**An antibody against UPF0102 protein M2299_003213, round by round**

The target is UPF0102 protein M2299_003213, from Pseudomonadota; its residues are numbered along this sequence: MVAEHLQRGSAVETAAEQHLQQAGLQPRARNVRYRGGELDLVMDDAGTVVFVEVRYRARQDFGGGAASVDPRKCRRLIHAAQLYLQEHPAVANAPCRFDVVEATGEPPQLHWLRDAFRLDDC
The starting antibody has a heavy chain (H:) and a light chain (L:), each numbered sequentially from its own first residue: VH: EVQLVQSGAEVKKPGASVKVSCKASGYTFTSYGISWVRQAPGQRLEWMGYINPGSGKTKYNEKFTGRVTITRDTSASTAYMELSSLRSEDTAVYYCARSLGNADIYPGGQFAYWGQGTLVTVSS VL: DIQMTQSPSSLSASVGDRVTITCRASQDIDYELNWYQQKPGKAPKLLLYYADYLQSGVPSRFSGSGSGTDYTLTISSLQPEDFATYFCQQYLKRPFTFGGGTKVEIK

Here is the predicted structure of the unmutated complex.
């Protein structure tokens, strides 16, 4: 029996990836793990490397993009993004951004927050 | 290969200004942040400020507020640091340093590549 | 500002010795710490970032450890070319601040 939170997390990430593909983004990587941080989705948007954090909320209680990002999590995402770019020299110099996809409720509704945070917001 | 080549040594009197250049090569100049860091004789390294060469946005150490200006010329792949109202305690070696990470990710804080340093001597 | 305190300020050691240098931050810096080597008359060289990630081209005898406020640089087998001053530096908050350095002298 697979743990319910693992099944939900994987299904939400798949739905988020599909949502972004429908908007024209191309997948690069998924569930990339490093010592000190991890990346849920890495996408390409017309030459921009997009690091996507996928989150599930049981309620539709939105506080705003920047307010919903834990500063410690944010810094770990930045660290992981840096390591990803170092491992992929072909895109190391490309423009980059961080997006958030929030999934709420059952069935999950997706809300895509483009350019959701910057280093200074951490 | 990443290279940062700085302008030559300067001798200045108190109250003058100095402008140090840092010419970058071997990478996309606008993709990585440039910091300026100084080291007075026998003292620790001291971060002065940062520029994102793509946007031109800067961050400064407030210790130098009103005296330091960091600029760049993207067509020349060159960053500049100007320090005004010089004092004898500003005698130091001034370094430019490129960040390890892309400017959109890490605009400063990890100094992976360094210029050779520029000695600025302030004496009466 | 986050203050960085290194110890010892200097040490002497023989080739082959294990050398340990410590760095203490005035607050928790959550691994956001770099180590640098600086030889006389030269610019600093990045050795380690994020406390224990080895920079490209740096020998594996250099390693880092620690968490919270306390961090350590270790040279597992000191070589003659390791004569230098070593600095820690935090990048959690601006202004980015450096330790006072540890001078390593080789007999």
């Amino acid at each position: 029996m697979v743990a319910e939170h693992l099944q939900r997390g994987s299904a939400v990430e798949t739905a988020a990836e599909q949502h972004l593909q429908q908007a024209g983004l191309q997948p690069r990587a998924r569930n990339v793990r490093y010592r000190g941080g991890e990346l849920d989705l890495v996408m390409d948007d017309a030459g921009t490397v997009v690091f996507v954090e996928v989150r599930y909320r049981a309620r539709q209680d939105f506080g705003g993009g920047a307010a919903s990002v834990d500063p410690r999590k944010c810094r770990r995402l930045i660290h992981a993004a840096q390591l990803y770019l170092q491992e992929h020299p072909a895109v190391a110099n490309a423009p980059c951004r961080f997006d958030v996809v929030e999934a709420t409720g059952e069935p999950p509704q997706l809300h895509w927050l483009r350019d959701a945070f910057r280093l200074d917001d951490c | 290969e990443v290279q940062l080549v700085q302008s030559g040594a300067e001798v200045k009197k108190p109250g003058a200004s100095v402008k140090v250049s840092c010419k970058a090569s071997g990478y996309t100049f606008t993709s990585y942040g440039i910091s300026w860091v100084r080291q007075a004789p026998g003292q620790r390294l001291e971060w002065m400020g940062y520029i994102n060469p793509g946007s031109g946005k800067t961050k400064y150490n407030e210790k130098f507020t009103g005296r330091v200006t960091i600029t760049r010329d993207t067509s020349a792949s060159t960053a500049y640091m100007e320090l005004s109202s010089l004092r004898s305690e500003d005698t130091a070696v001034y370094y430019c340093a490129r960040s390890l990470g892309n400017a959109d990710i890490y605009p400063g804080g990890q100094f992976a590549y360094w210029g050779q340093g520029t000695l600025v001597t302030v004496s009466s | 500002d986050i203050q960085m305190t290194q110890s010892p300020s200097s040490l002497s050691a023989s080739v082959g010795d294990r050398v340990t240098i410590t760095c203490r931050a005035s607050q928790d810096i959550d691994y956001e710490l770099n180590w640098y080597q600086q030889k006389p008359g030269k610019a600093p060289k990045l050795l380690l970032y994020y406390a224990d990630y080895l920079q490209s081209g740096v020998p594996s005898r250099f390693s880092g450890s620690g968490s919270g406020t306390d961090y350590t640089l270790t040279i597992s087998s000191l070589q003659p070319e390791d004569f230098a001053t070593y600095f820690c530096q935090q990048y959690l908050k601006r202004p980015f601040t450096f330790g006072g350095g540890t001078k390593v002298e080789i007999k």
The structures here are computed, and every effect on binding is presumably a reasonable guess from a structure prediction model, not something measured.

1. Each round edits the best design so far, the template, which at first is the starting antibody. Are H:Tyr32Val, in CDR-H1, and H:Tyr106His, in CDR-H3, predicted to strengthen or weaken binding to the target? Predicted to weaken it, so the template stays as it is. H:Tyr32 hydrogen-bonds to the target's Asn93, while H:Val32 makes no steady contact. H:Tyr106 packs on the target's Ile78 and Leu119; H:His106 keeps only Leu119. A likely reason is that valine's nonpolar side chain cannot replace the tyrosine's hydrogen bond, though the two edits are not separated.

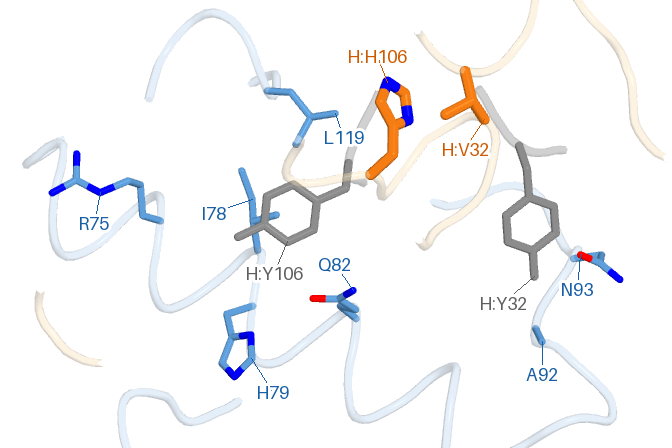
Close-up of H:Tyr32Val and H:Tyr106His near target residues Asn93, Ile78 and Leu119, with the old side chains gray, the new ones orange and the target's residues blue. Here and below, any dashes link polar atoms that lie close in one sampled model; the text follows the consensus of the predictions, so the two can differ.

2. How would you rate H:Pro107Arg plus H:Gln110Ala, both in CDR-H3, as a modification to the binder's binding? Beneficial, most likely, and both edits join the template. H:Arg107 still packs on the target's Leu119, as the proline did. H:Ala110 loses the hydrogen bond H:Gln110 made to the target's Gln82, and neighboring H:Tyr106 gives up its packing on Ile78 and Leu119. Elsewhere, L:Asp30 adds a salt bridge with the target's Arg75. That gain may help, but the contacts do not fully explain the result or show which edit matters.

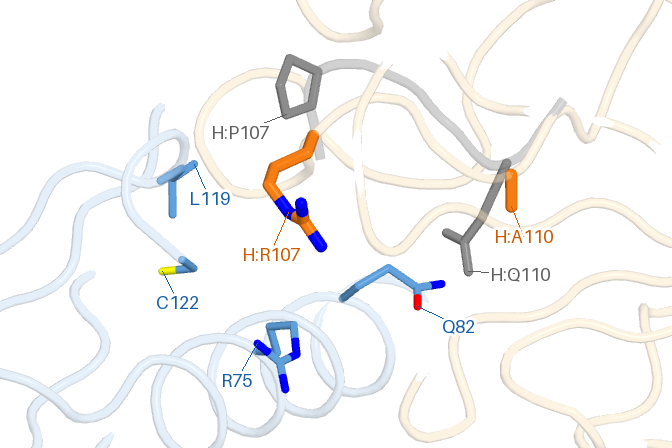
Close-up of H:Pro107Arg and H:Gln110Ala with target residues Arg75, Gln82, Leu119 and Cys122.

3. Are H:Tyr106Phe, in CDR-H3, and L:Asp30Trp, in CDR-L1, tolerated together without loss of affinity? No, a large loss is predicted, and neither edit is kept. H:Phe106 packs on the target's Gln82 just as the tyrosine does. The light chain changes more: L:Asp30 packs on Arg72 and forms salt bridges with the target's Arg72, Arg75 and Arg76, whereas L:Trp30 only packs on Arg72. The probable reason is charge, since tryptophan has none to offer three arginines.

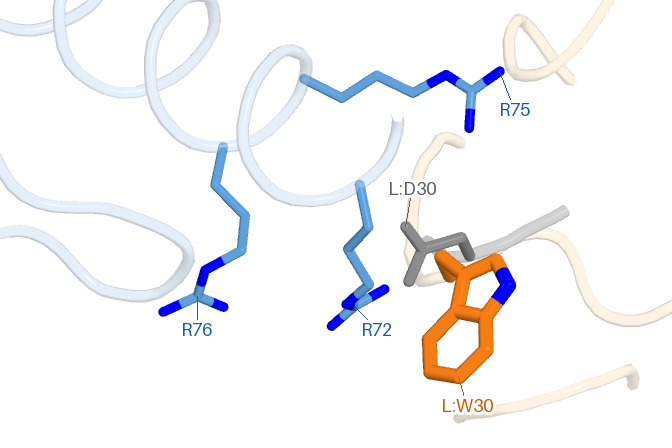
Close-up of L:Asp30Trp with target residues Arg72, Arg75 and Arg76.

4. True or false: the variant with H:Asp104Phe and H:Tyr106Trp, in CDR-H3, and L:Tyr31Phe, in CDR-L1, would outperform the template in binding the target. True, it is predicted to outperform it, and all three edits carry forward. H:Asp104 packs on the target's Cys96 and hydrogen-bonds to its backbone; H:Phe104 instead packs across Ala94, Pro95 and Cys96. H:Trp106 has only light contacts with Gln82, Leu119 and Asp120, and position L:31 touches Arg76 lightly either way. The broader nonpolar packing of H:Phe104 is a plausible source of the gain, though no edit is tested alone.

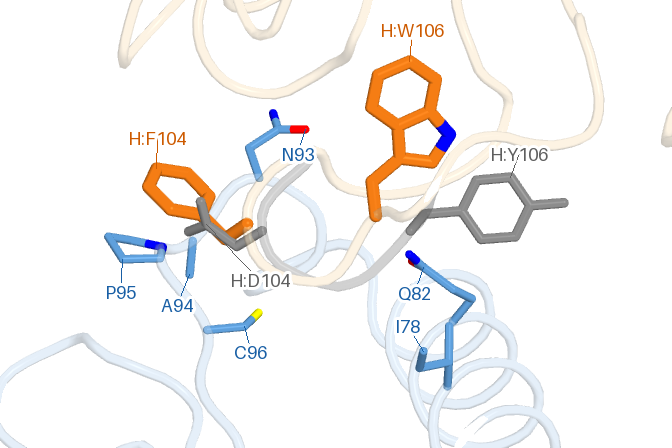
Close-up of H:Asp104Phe and H:Tyr106Trp with target residues Gln82, Ala94, Pro95 and Cys96 among those drawn.

5. Kindly say what you would expect L:Asp30Gly, L:Tyr50Phe and L:Leu92Pro, in CDR-L1, L2 and L3 in turn, to do to the strength of binding, if anything. Probably weaken it, and by a lot; the template is unchanged. L:Gly30 makes no steady contact, so the salt bridges to the target's Arg72, Arg75 and Arg76 go. L:Phe50 still packs on Gly36 and His79 and adds contacts with Arg35. L:Pro92 retains only a light touch on Arg75, where the leucine packs. The missing negative charge at L:30 is the likeliest reason, but the edits come as a set.

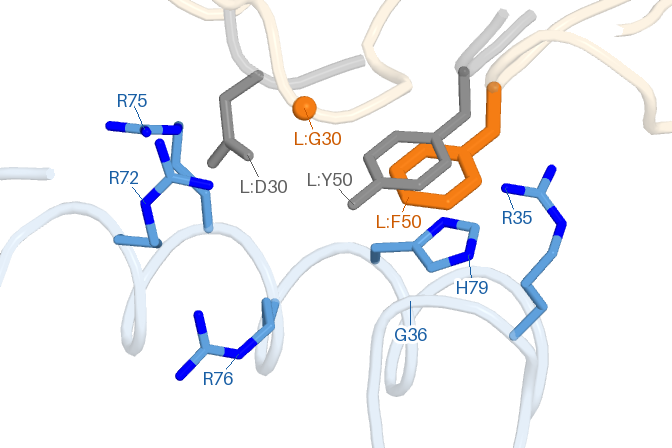
Close-up of L:Asp30Gly and L:Tyr50Phe with target residues Arg35, Gly36, Arg72, Arg75, Arg76 and His79.

6. In what direction, if any, would H:Phe104Tyr, in CDR-H3, with L:Tyr50Ala and L:Tyr53Leu, in CDR-L2, move binding to the target? Downward, and far, by the prediction, so the template stands. In the template, H:Phe104 packs on the target's Ala94, Pro95 and Cys96, L:Tyr50 on Gly36 and His79, and L:Tyr53 on Arg35, His79 and Leu83, with a hydrogen bond to the backbone of Arg35. The edited antibody is not placed reliably on the target, so its new contacts cannot be read. Losing two aromatic rings from CDR-L2 may be why.

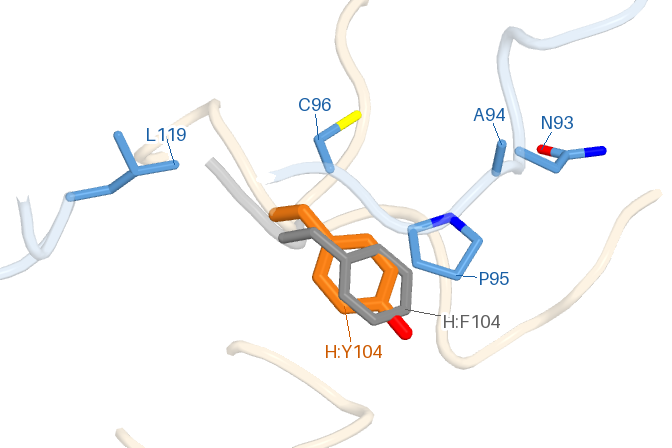
Close-up of H:Phe104Tyr with target residues Ala94, Pro95 and Cys96 among those drawn.

7. Is the L:Tyr50Gln variant, a single edit in CDR-L2, predicted to strengthen or weaken binding to the target? Predicted to weaken it greatly; the tyrosine stays. L:Tyr50 packs on the target's Gly36 and His79, and L:Gln50 reaches only His79. Two contacts elsewhere also vanish: the H:Asn102 backbone hydrogen bond to Gln82 and the packing of L:Glu32 on Arg75. Glutamine is polar and has no ring, which probably makes it a poorer packing partner here.

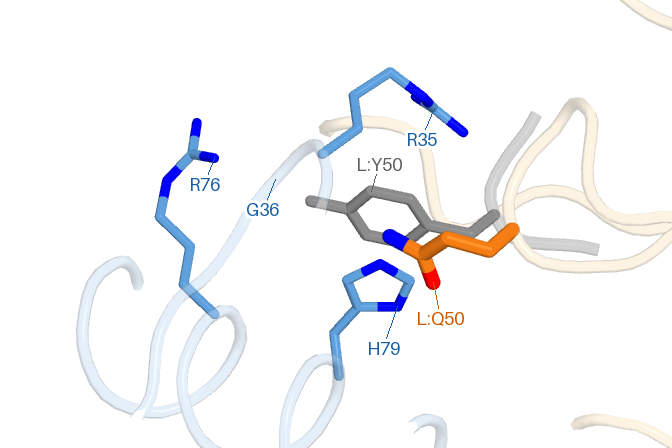
Close-up of L:Tyr50Gln with target residues Gly36 and His79 among those drawn.

8. How would you rate H:Thr28Trp, in CDR-H1, H:Phe104Tyr, in CDR-H3, and L:Leu92Glu, in CDR-L3, as a modification to the binder's binding? Harmful, most likely, so none is adopted. H:Trp28 packs on the target's Asn93, which the threonine touches only lightly. H:Tyr104 keeps Pro95 and Cys96 but loses Ala94. L:Glu92 packs on Arg75 as the leucine does and adds a salt bridge, yet L:Asp30 loses its own salt bridge with that arginine. Perhaps the new acid merely competes for a charge already paired.

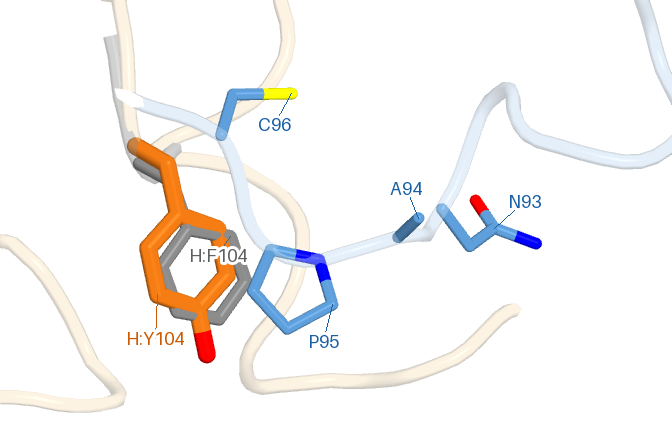
Close-up of H:Phe104Tyr with target residues Asn93, Ala94, Pro95 and Cys96.

9. Are H:Asn102Gly and H:Ile105Leu, in CDR-H3, and L:Tyr53Arg, in CDR-L2, tolerated without loss of affinity? No, the predicted loss is large, and the template is kept. There, H:Asn102 packs on the target's Leu85, and its side chain hydrogen-bonds to the backbone of Ala92 and Ala94. H:Ile105 packs among Ala81, Gln82, Cys96, Phe98 and Leu119, and L:Tyr53 packs on Arg35, His79 and Leu83. No trustworthy placement emerges for the edited antibody, so the contacts cannot apportion blame. One possible factor is L:Arg53, which would put positive charge beside the target's Arg35.

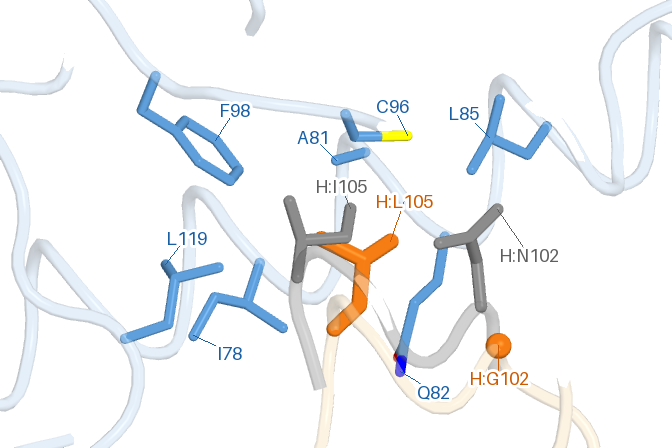
Close-up of H:Asn102Gly and H:Ile105Leu with target residues Ala81, Gln82, Leu85, Cys96 and Phe98 among those drawn.

10. True or false: the variant with L:Asp28Leu and L:Phe31Gly, both in CDR-L1, would outperform the template in binding the target. False, it is predicted to fall far short, and the template holds. L:Asp28 and L:Phe31 only lightly touch the target's Arg72 and Arg76, and their replacements make no steady contact at all. Nearby, L:Asp30 loses its salt bridge with Arg76. Removing a negative charge near these arginines may contribute, but such light contacts do not account for so large a drop.

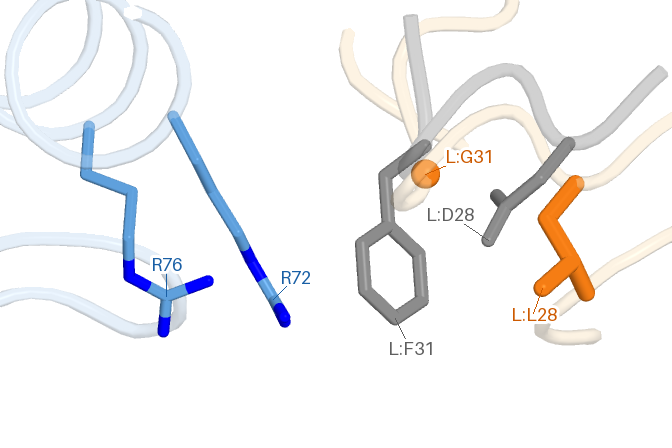
Close-up of L:Asp28Leu and L:Phe31Gly with target residues Arg72 and Arg76.

11. Kindly say what you would expect H:Leu100Gln, a lone edit in CDR-H3, to do to the strength of binding, if anything. Probably strengthen it, and the glutamine enters the template. H:Leu100 packs on the target's Gln86, while H:Gln100 touches it only lightly. H:Ile105 gains a backbone hydrogen bond to Gln82 and loses its packing on Leu119. A polar side chain may simply sit better beside a polar glutamine, but the contacts leave the gain largely unexplained.

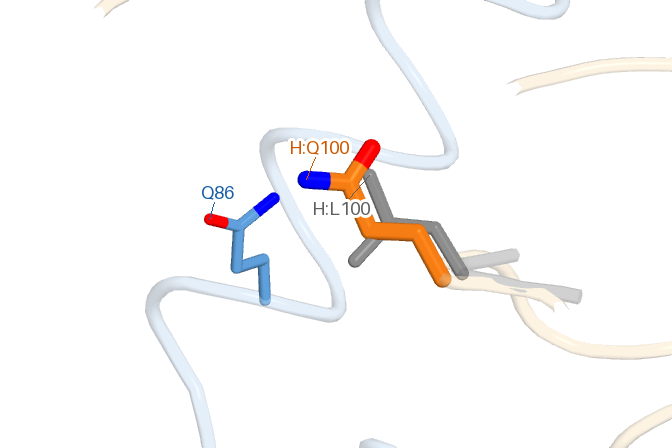
Close-up of H:Leu100Gln with target residue Gln86.

12. In what direction, if any, would H:Gln100Leu and H:Phe104Asp, in CDR-H3, with L:Phe31Tyr, in CDR-L1, move binding to the target? Downward, by the prediction, so these returns to the starting residues are not taken up. H:Asp104 regains the hydrogen bond to the backbone of Cys96 but no longer packs on the target's Ala94 and Pro95. H:Leu100 lightly touches Gln82 and Gln86, and L:Tyr31 makes no steady contact. The smaller, charged aspartate probably covers this nonpolar stretch less well than phenylalanine, though three edits share the result.

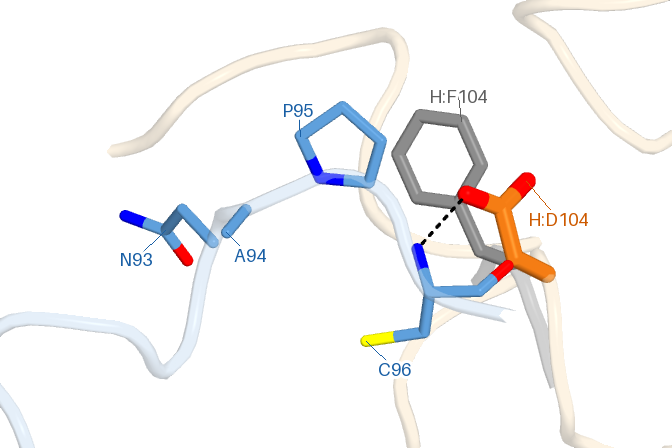
Close-up of H:Phe104Asp with target residues Ala94, Pro95 and Cys96 among those drawn.

13. Is the H:Ile105Pro variant, edited only in CDR-H3, predicted to strengthen or weaken binding to the target? Predicted to weaken it severely; the isoleucine remains. H:Ile105 packs on the target's Ala81, Gln82, Cys96 and Phe98 and makes a backbone hydrogen bond to Gln82. H:Pro105 packs only on Leu119, and the whole antibody shifts on the target, stripping H:Thr28 and H:Ser31 of their contacts with Asn93. Proline is smaller and more rigid, which probably leaves it unable to fill the same place.

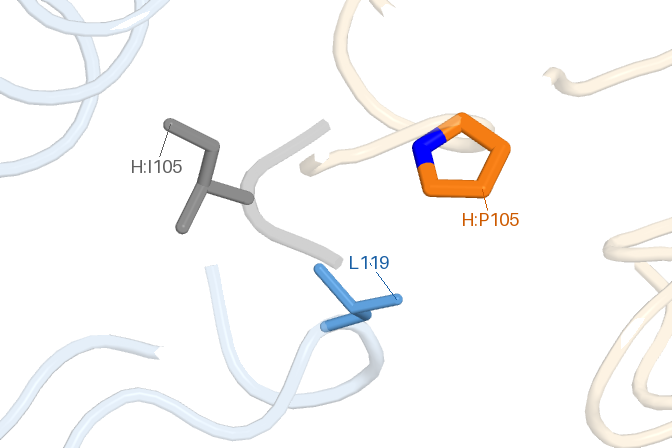
Close-up of H:Ile105Pro with target residue Leu119, the old binder laid onto the new pose.

14. How would you rate H:Asn102Ser, in CDR-H3, plus L:Tyr50Gln, in CDR-L2, as a modification to the binder's binding? Harmful, most likely, and the template does not change. H:Ser102 keeps the backbone hydrogen bond to the target's Gln82, but the side-chain hydrogen bonds to the backbone of Ala92 and Ala94 disappear, as does the packing on Leu85. L:Gln50 again packs on His79 without Gly36. Serine's shorter side chain may not reach as far; still, L:Tyr50Gln is predicted to be harmful alone, so the share due to H:102 is unclear.

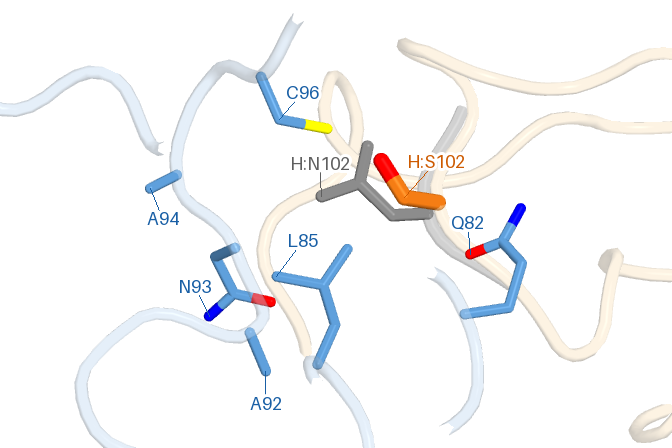
Close-up of H:Asn102Ser with target residues Gln82, Leu85, Ala92 and Ala94 among those drawn.

15. Are L:Tyr53Phe, in CDR-L2, and L:Arg94Phe, in CDR-L3, tolerated without loss of affinity? No, affinity is predicted to drop sharply, and both edits are dropped. L:Phe53 packs on the target's Arg35, His79 and Leu83 as before but lacks the hydrogen bond to the backbone of Arg35. L:Phe94 makes no steady contact, where L:Arg94 forms a salt bridge with Asp120. The likely reason is lost polarity and charge, since phenylalanine can supply neither, but the two losses cannot be weighed separately.

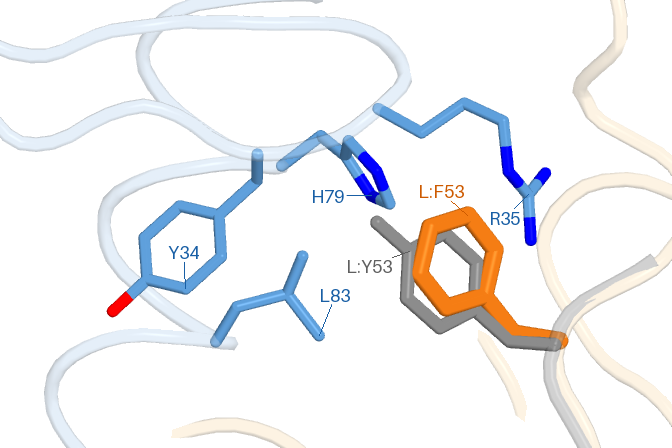
Close-up of L:Tyr53Phe with target residues Arg35, His79 and Leu83 among those drawn.

The best design is the template from round 11, predicted to bind far better than the starting antibody. It carries H:Leu100Gln, H:Asp104Phe, H:Tyr106Trp, H:Pro107Arg, H:Gln110Ala and L:Tyr31Phe: VH: EVQLVQSGAEVKKPGASVKVSCKASGYTFTSYGISWVRQAPGQRLEWMGYINPGSGKTKYNEKFTGRVTITRDTSASTAYMELSSLRSEDTAVYYCARSQGNAFIWRGGAFAYWGQGTLVTVSS VL: DIQMTQSPSSLSASVGDRVTITCRASQDIDFELNWYQQKPGKAPKLLLYYADYLQSGVPSRFSGSGSGTDYTLTISSLQPEDFATYFCQQYLKRPFTFGGGTKVEIK

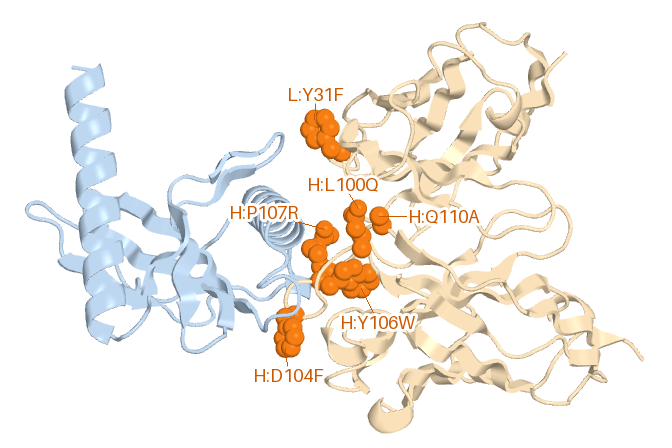
The whole final complex, with the target pale blue, the binder pale orange and the side chains that differ from the start as orange spheres.

What does this target want from a binder? The predictions favor a nonpolar center in CDR-H3. Isoleucine at H:105 packs among Ala81, Gln82, Cys96 and Phe98, and proline there is costly even alone. Phenylalanine at H:104 suits Ala94, Pro95 and Cys96; sets containing tyrosine or aspartate there do worse, though never in isolation. Glutamine at H:100 is favored over leucine by a single-edit round. Asparagine at H:102 appears useful for its hydrogen bonds to the target's backbone, but its replacements always come with other edits.

On the light chain, tyrosine at L:50 is the best-supported choice, since glutamine alone is predicted to weaken binding greatly. Tyrosine at L:53 combines packing with a hydrogen bond, and every set that replaces it loses. The target's Arg72, Arg75 and Arg76 call for negative charge, which L:Asp30 supplies, while L:Arg94 answers Asp120; the evidence for both comes from combined edits. An extra acid at L:92 brings no evident benefit. The things to avoid, then, are proline at H:105, loss of the ring at L:50 and, more tentatively, uncharged residues at L:30 and L:94.